Client: The target is the regulatory protein RecX from Aeromicrobium: MTSEELAGFAKEVVIRKLSERAHSRSDLAQALAKKQVPEGVVEATLAKFEVAGLIDDEEFARSWVQARQRGKGLSSRALANELRTKGVDDEISKEVIGELDPADELAAAHRLVRTKLRSMSRFDDTTKTRRLVGMLARKGYPSQLAFQVVRDELGAEIEPLESM

The starting minibinder is: PSLEEIMEIMTEVYDSVLEFYRKVSEEFKSAKNNPESPESLTREFKRELRRLKRLLGKLTYAIKELEEEEERE

Predicted starting complex, target first:
């Protein structure tokens, strides 16, 4: 393929991906590299889309974090790790994660536990605690926070019965 | 880069998105007129056209803002 044909092909790949959703610059660079587009053509193409404002890692990071926290209940630590994997600069990741309300993260952990508890009625509290803390750990929540959330939710499950 | 250079690059990107939009529009028309095409394929093309229109809109807005900046000299 000629240099001009490779540039046209690269543009089409980028346009198709951006029409579907936002992408990090690194994601798009990797996608073009997998299609054997030479590095010089990759950089030239992505630079044009950056100037046009269609590639914006900060915009991508905000969209990603919102979707992943809402959809998976990931902790700030887990969200930061995902952004690093997507090639988002650490300063952008720190800014975007820092915009999150710590209360929203705590509420997400509580929701995860409440939802899972609905299917655990046959288990004792020791088994519930072990499994729920493990679930929160896999979503990136610190151990102390995970135990506190689980303890609070198990206590709420019992406390209303005792008061009546 | 100068304002004129940025405007040239944005126009090039706009034209590239518009060209791709026209290609997808032709695919949509072909699928819509083919009785053997599944309805889901037509809906997918409609979605893609809507998304490409959004990209064109972003570029139109950005170009307009640069034109206003050029006039403020």
């Amino acid at each position: 393929m000629t240099s001009e044909e490779l540039a046209g092909f690269a543009k089409e790949v980028v346009i198709r991906k951006l029409s579907e959703r936002a992408h990090s610059r690194s994601d798009l660079a990797q996608a073009l590299a997998k299609k054997q587009v030479p590095e010089g053509v990759v950089e030239a193409t992505l630079a044009k889309f950056e100037v046009a404002g269609l590639i914006d890692d900060e915009e991508f990071a905000r969209s990603w974090v919102q979707a992943r926290q809402r959809g998976k209940g990931l902790s700030s630590r887990a969200l930061a790790n995902e952004l690093r994997t997507k090639g988002v600069d650490d300063e952008i990741s720190k800014e975007v994660i820092g915009e999150l309300d710590p209360a929203d993260e705590l509420a997400a952990a509580h929701r995860l536990v409440r939802t899972k508890l609905r299917s655990m009625s046959r288990f004792d509290d020791t088994t519930k605690t072990r499994r729920l803390v493990g679930m929160l750990a896999r979503k990136g929540y610190p151990s102390q926070l995970a135990f506190q959330v689980v303890r609070d939710e198990l206590g709420a499950e019992i406390e209303p019965l005792e008061s009546m | 880069p100068s304002l004129e250079e940025i405007m040239e690059i944005m126009t090039e990107v706009y034209d590239s998105v518009l060209e791709f939009y026209r290609k997808v529009s032709e695919e949509f028309k072909s699928a819509k007129n083919n009785p053997e095409s599944p309805e889901s394929l037509t809906r997918e093309f409609k979605r893609e056209l809507r998304r490409l229109k959004r990209l064109l809109g972003k570029l139109t807005y950005a170009i307009k803002e640069l034109e206003e900046e050029e006039e403020r000299e």

Consultant: Every structure and effect on binding discussed here comes from computation rather than experiment.

Client: What does Met10Val+Lys23Val+Glu48Asp+Leu52Met do to the binder?

Consultant: It is predicted to destabilize the complex severely. Originally, Met10 rests on target Ala52 and Leu52 on target Ser19, while Lys23 and Glu48 form salt bridges with target Glu12 and Arg16. Valine cannot make such a bridge, and aspartate has less reach, but no reliable pose emerges to show what matters. The starting design remains the baseline.

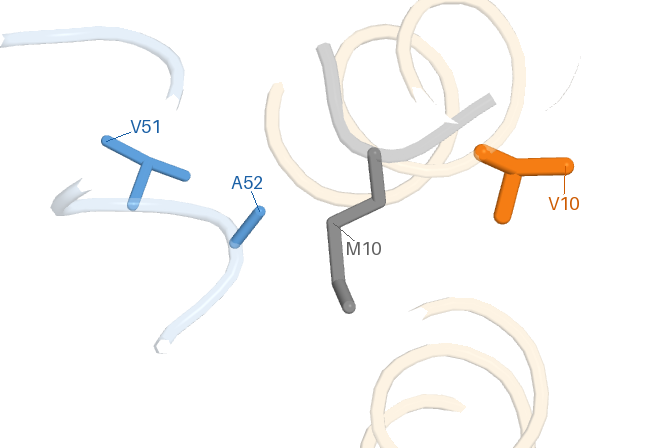
Met10Val overlaid on the earlier pose near target Val51 and Ala52, with the old side chain gray, the new orange and the target's residues blue. Here and below, any dashes link polar atoms that lie close in one sampled model; the text goes by what most predictions agree on, which may be fewer bonds.

Client: And Ser16Tyr+Val17Leu+Lys23Arg+Glu48Ser?

Consultant: Strong destabilization is predicted again. In the baseline, Ser16 grazes target Lys11 and Ile15, and Val17 lies against that isoleucine. Larger residues could crowd this spot, and Ser48 gives up the charge that pairs with target Arg16, though the new pose is too uncertain to tell.

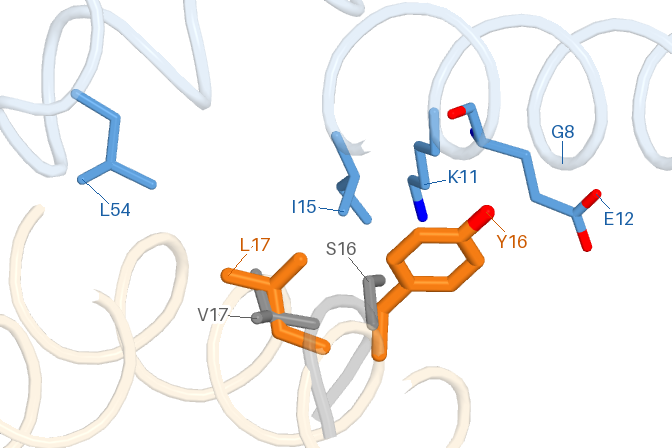
Ser16Tyr+Val17Leu overlaid on the earlier pose, with target Lys11, Glu12 and Ile15 among the residues drawn.

Client: What about Lys23Arg+Phe28Tyr?

Consultant: This pair is predicted to stabilize the complex and becomes the baseline. Both sit in the first helix. Arg23 keeps the salt bridge to target Glu12, while neither ring at 28 touches the target consistently. Arginine's broad charged group may suit the glutamate better, but the two effects cannot be separated.

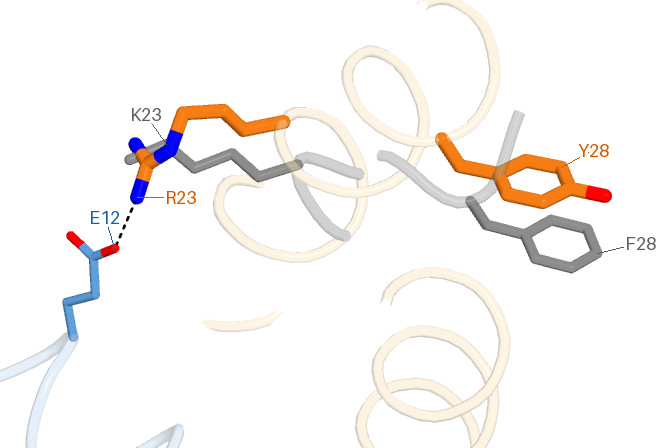
Lys23Arg+Phe28Tyr, with target Glu12.

Client: How does Ile9Leu+Val17Ala+Arg23Glu+Leu55Phe fare?

Consultant: The prediction is a less stable complex. Leu9 and Ala17 keep their predecessors' partners, but Glu23 puts a negative charge beside target Glu12, probably turning attraction into repulsion. In the second helix, Phe55 trades target Leu54 for Ile15 and Leu18, and contacts shift along the first helix too.

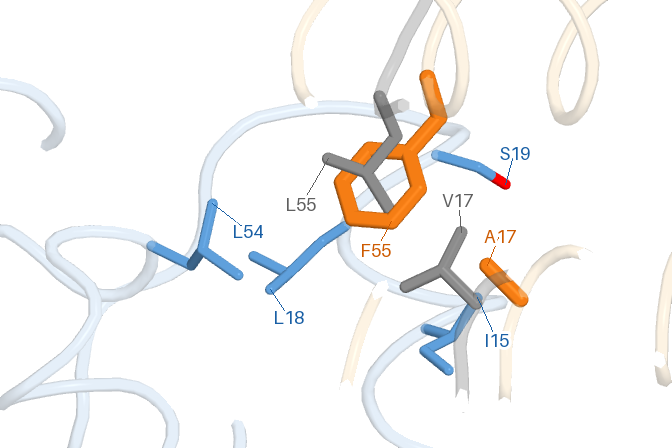
Leu55Phe+Val17Ala, with target Ile15, Leu18, Ser19 and Leu54.

Client: And Leu52Met alone?

Consultant: It is predicted to destabilize the complex. Here Leu52 only brushes target Ile15 and Ser19, and methionine brushes just the serine. Binder Lys58 gains a hydrogen bond to the backbone of target Gly53, but Leu55 loses target Leu54. Leucine may help hold the neighboring packing in place.

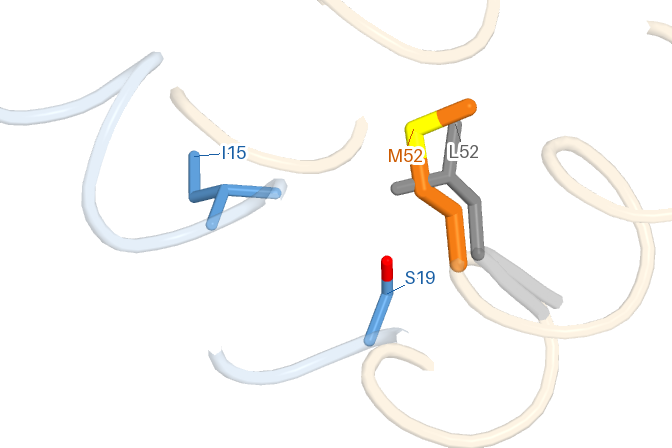
Leu52Met, with target Ile15 and Ser19.

Client: What happens with Ser16Val?

Consultant: Predicted stability falls sharply. Serine makes only glancing contact with target Lys11 and Ile15, yet this one change leaves no dependable pose. I infer that a branched side chain fits poorly here.

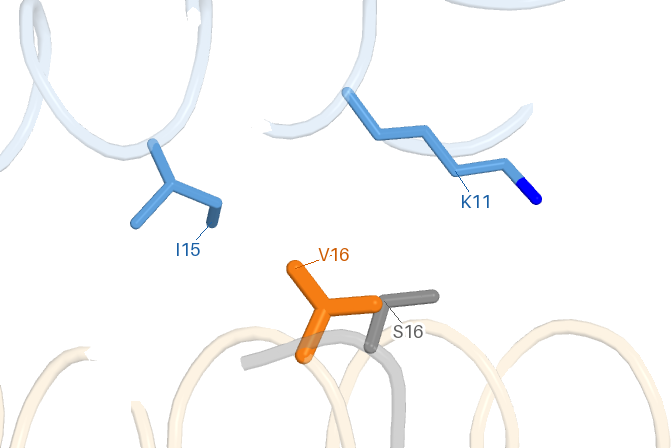
Ser16Val overlaid on the earlier pose, with target Lys11 and Ile15.

Client: And Ser16Thr+Leu55Phe?

Consultant: Together they are predicted to destabilize the complex greatly. Thr16 presses on target Ile15, and Phe55 again reaches target Ile15 and Leu18 at the expense of Leu54. Binder Glu12 and Val13 stop packing against target Lys48, suggesting that the added bulk displaces the first helix.

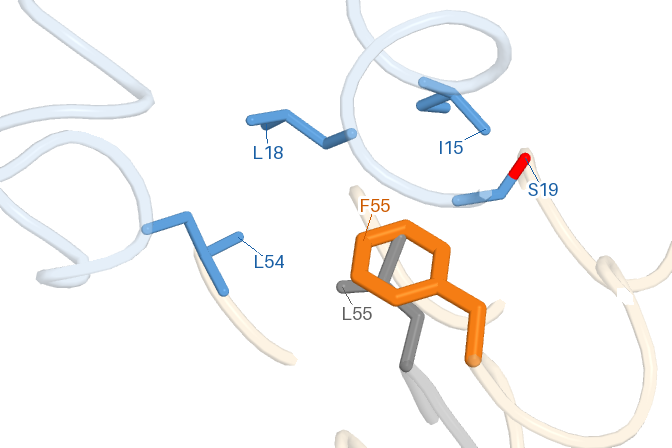
Leu55Phe, with target Ile15, Leu18, Ser19 and Leu54.

Client: What of Ile6Val+Leu59Phe?

Consultant: The complex is predicted to lose stability. Position 6 still meets target Val51, and position 59 still meets target Leu54, so the contacts do not explain the loss.

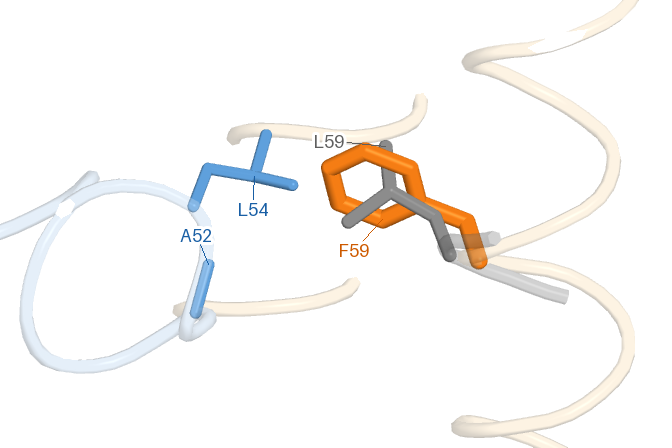
Leu59Phe, with target Ala52 and Leu54.

Client: And Leu59Pro?

Consultant: Destabilization is the prediction. Proline drops leucine's contact with target Leu54 and, lacking a backbone amide hydrogen, may disturb the second helix. New contacts from binder Tyr14 to target Leu54 and binder Leu55 to target Leu18 apparently do not compensate.

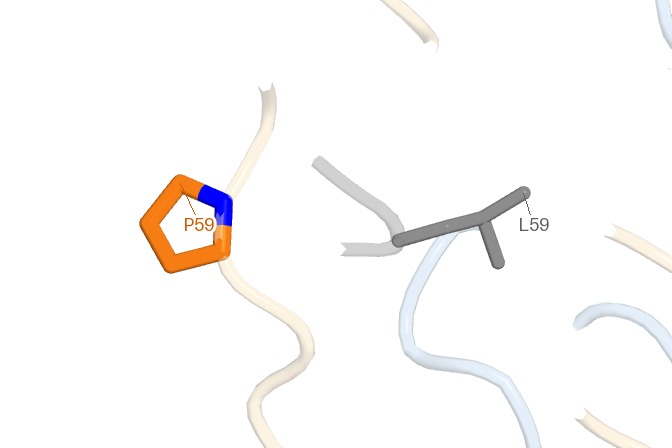
Leu59Pro, with the old binder overlaid on the new pose and no target residue close enough to draw.

Client: How about Ser16Lys+Leu59Ile?

Consultant: A large loss of stability is predicted. Lysine would put length and positive charge where serine skims target Lys11 and Ile15. Without a trustworthy pose that is an inference, and whether Ile59 retains target Leu54 is unknown.

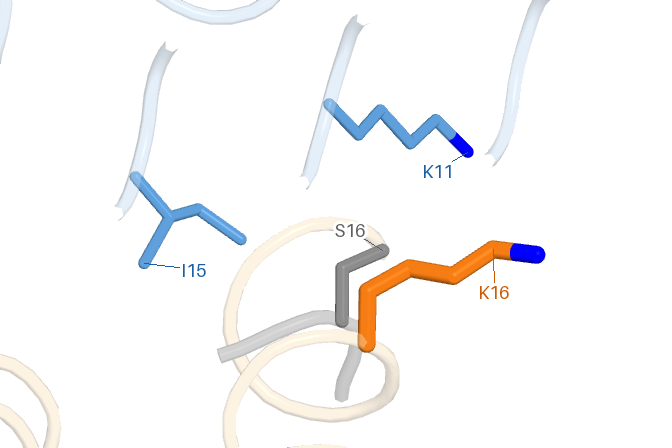
Ser16Lys overlaid on the earlier pose, with target Lys11 and Ile15.

Client: And Ile9Phe+Glu12Leu+Arg23Leu+Glu48Tyr?

Consultant: These are predicted to destabilize the complex heavily. They remove the charges bridging binder Glu12 to target Lys11 and Lys48, binder Arg23 to target Glu12, and binder Glu48 to target Arg16. They also enlarge the residue lying on target Lys48 and Val51. Lost charge pairing is a plausible cause, but no clear pose supports it.

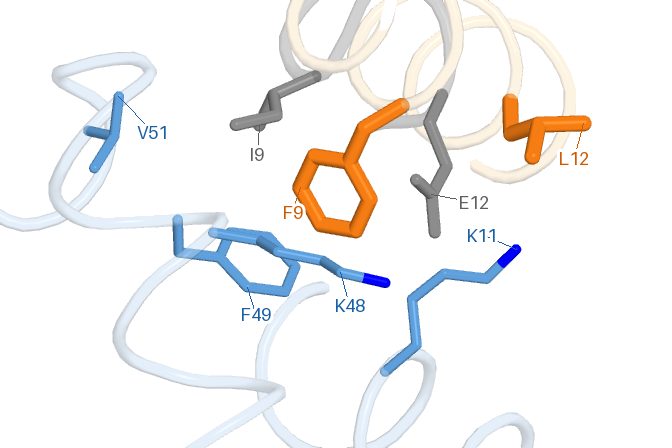
Ile9Phe+Glu12Leu, with target Lys11, Lys48, Phe49 and Val51.

Client: What does Met10Thr do?

Consultant: It is predicted to stabilize the complex, and the baseline takes it on. Threonine keeps methionine's contact with target Ala52, while binder Leu55 gains target Leu18. The shorter side chain may let the helices settle more snugly.

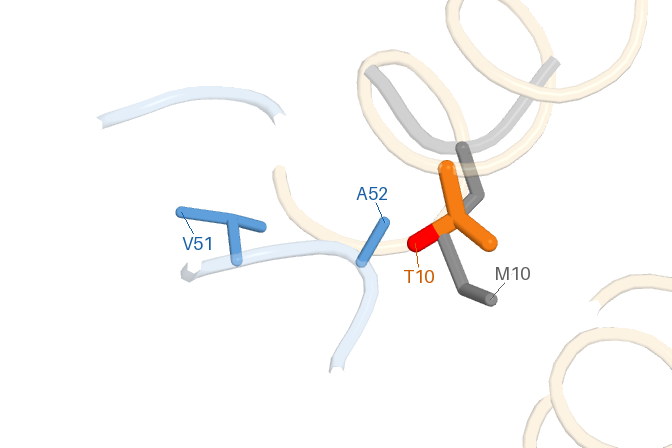
Met10Thr, with target Val51 and Ala52.

Client: And Ile6Val+Leu59Ile?

Consultant: Predicted stability is about unchanged, so the baseline stays. Contacts with target Val51 and Leu54 persist. Since Val6 is tolerated here, Phe59 is the likelier cause of the earlier loss, although that baseline differed.

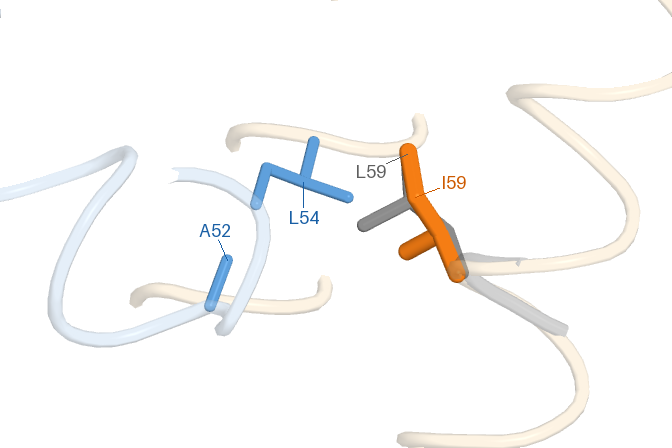
Leu59Ile, with target Ala52 and Leu54.

Client: What about Leu55Phe by itself?

Consultant: It is predicted to destabilize the complex. The ring keeps leucine's partners, target Leu18, Ser19 and Leu54, and adds Ile15. Touching more need not mean fitting better, and a rigid ring may be too bulky for this patch.

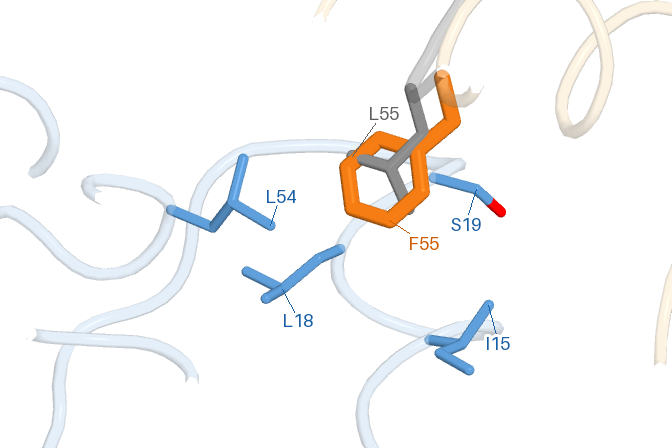
Leu55Phe, with target Ile15, Leu18, Ser19 and Leu54.

Client: And Thr60Ala?

Consultant: The prediction scarcely moves, and the change is not kept. Neither residue at this second-helix position has a lasting target contact.

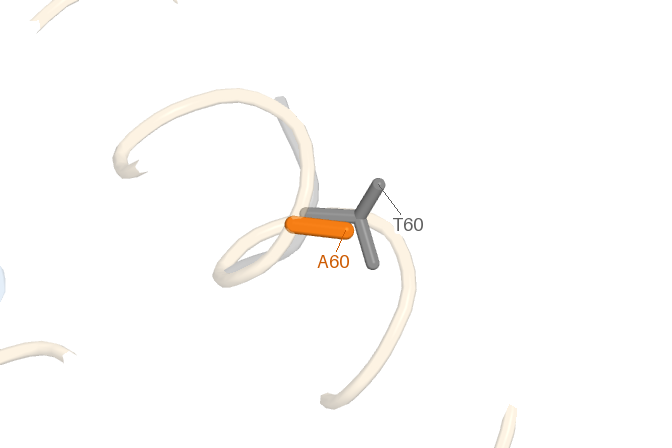
Thr60Ala, with no target residue close enough to draw.

Client: How does Glu44Phe fare?

Consultant: It is predicted to be essentially neutral, leaving the baseline as it is. Like glutamate, the ring finds no regular partner on the target.

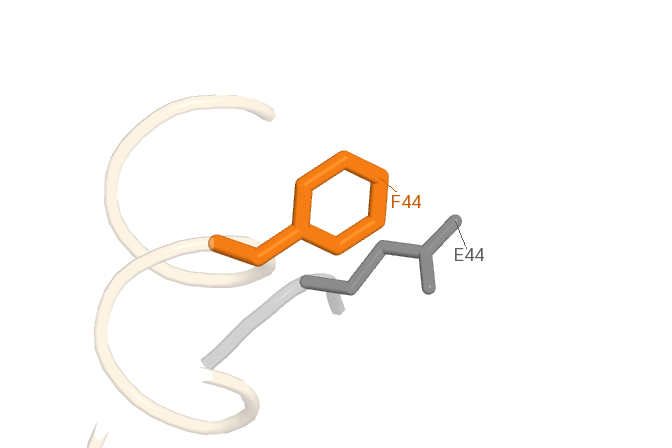
Glu44Phe, with no target residue close enough to draw.

Client: And Ile6Tyr+Ser16Ala+Glu48Arg+Leu55Met?

Consultant: This set is predicted to stabilize the complex and becomes the baseline. Tyr6 stays on target Val51, and small Ala16 just skims target Ile15. Flexible Met55 holds target Leu18 and Leu54 but releases Ser19. Arg48 gives up the bridge to target Arg16 and only grazes Ser19. Meanwhile, unchanged binder Arg51 gains hydrogen bonds to the backbone of target Leu18, Ser19 and Arg21. Those may drive the gain, but no single change can be credited.

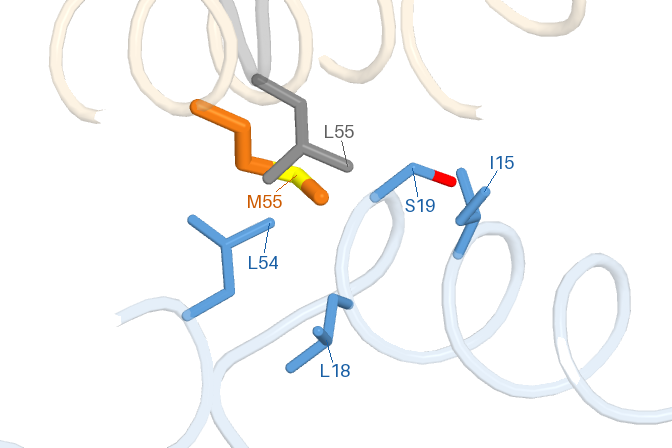
Leu55Met, with target Ile15, Leu18, Ser19 and Leu54.

Client: Which design is best overall?

Consultant: That one, combining Ile6Tyr+Met10Thr+Ser16Ala+Lys23Arg+Phe28Tyr+Glu48Arg+Leu55Met. Its modelled interface is confident, and its complex is predicted to be far more stable than the starting one. Its sequence is: PSLEEYMEITTEVYDAVLEFYRRVSEEYKSAKNNPESPESLTREFKRRLRRLKRMLGKLTYAIKELEEEEERE

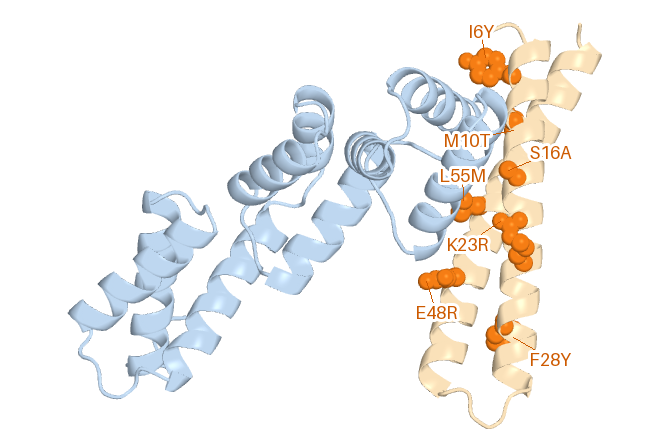
The whole final complex, with the target pale blue, the binder pale orange and side chains that differ from the start as orange spheres.

Client: So what does this target want from a binder?

Consultant: The predictions favor a largely nonpolar face flanked by matched charges. On the binder's first helix, Tyr6, Ile9, Thr10 and Val13 cover target Lys48, Phe49, Val51 and Ala52, with threonine preferred to methionine at 10. Val17 and Phe20 cover target Ile15. Position 16 does best small, as serine or alanine. The favored designs keep an acid at 12 for target Lys11 and Lys48, and a base at 23 for target Glu12.

On the second helix, they have Arg51 reaching the target backbone around Ser19, leucine at 52, leucine or methionine at 55, and leucine or isoleucine at 59 against target Leu54. Lys58 pairs with target Glu59, while the bridge from binder position 48 appears dispensable.

The predictions argue against branching or bulk at binder position 16, methionine at 52, phenylalanine at 55 and proline at 59, and less directly against phenylalanine at 59 or an acid at 23.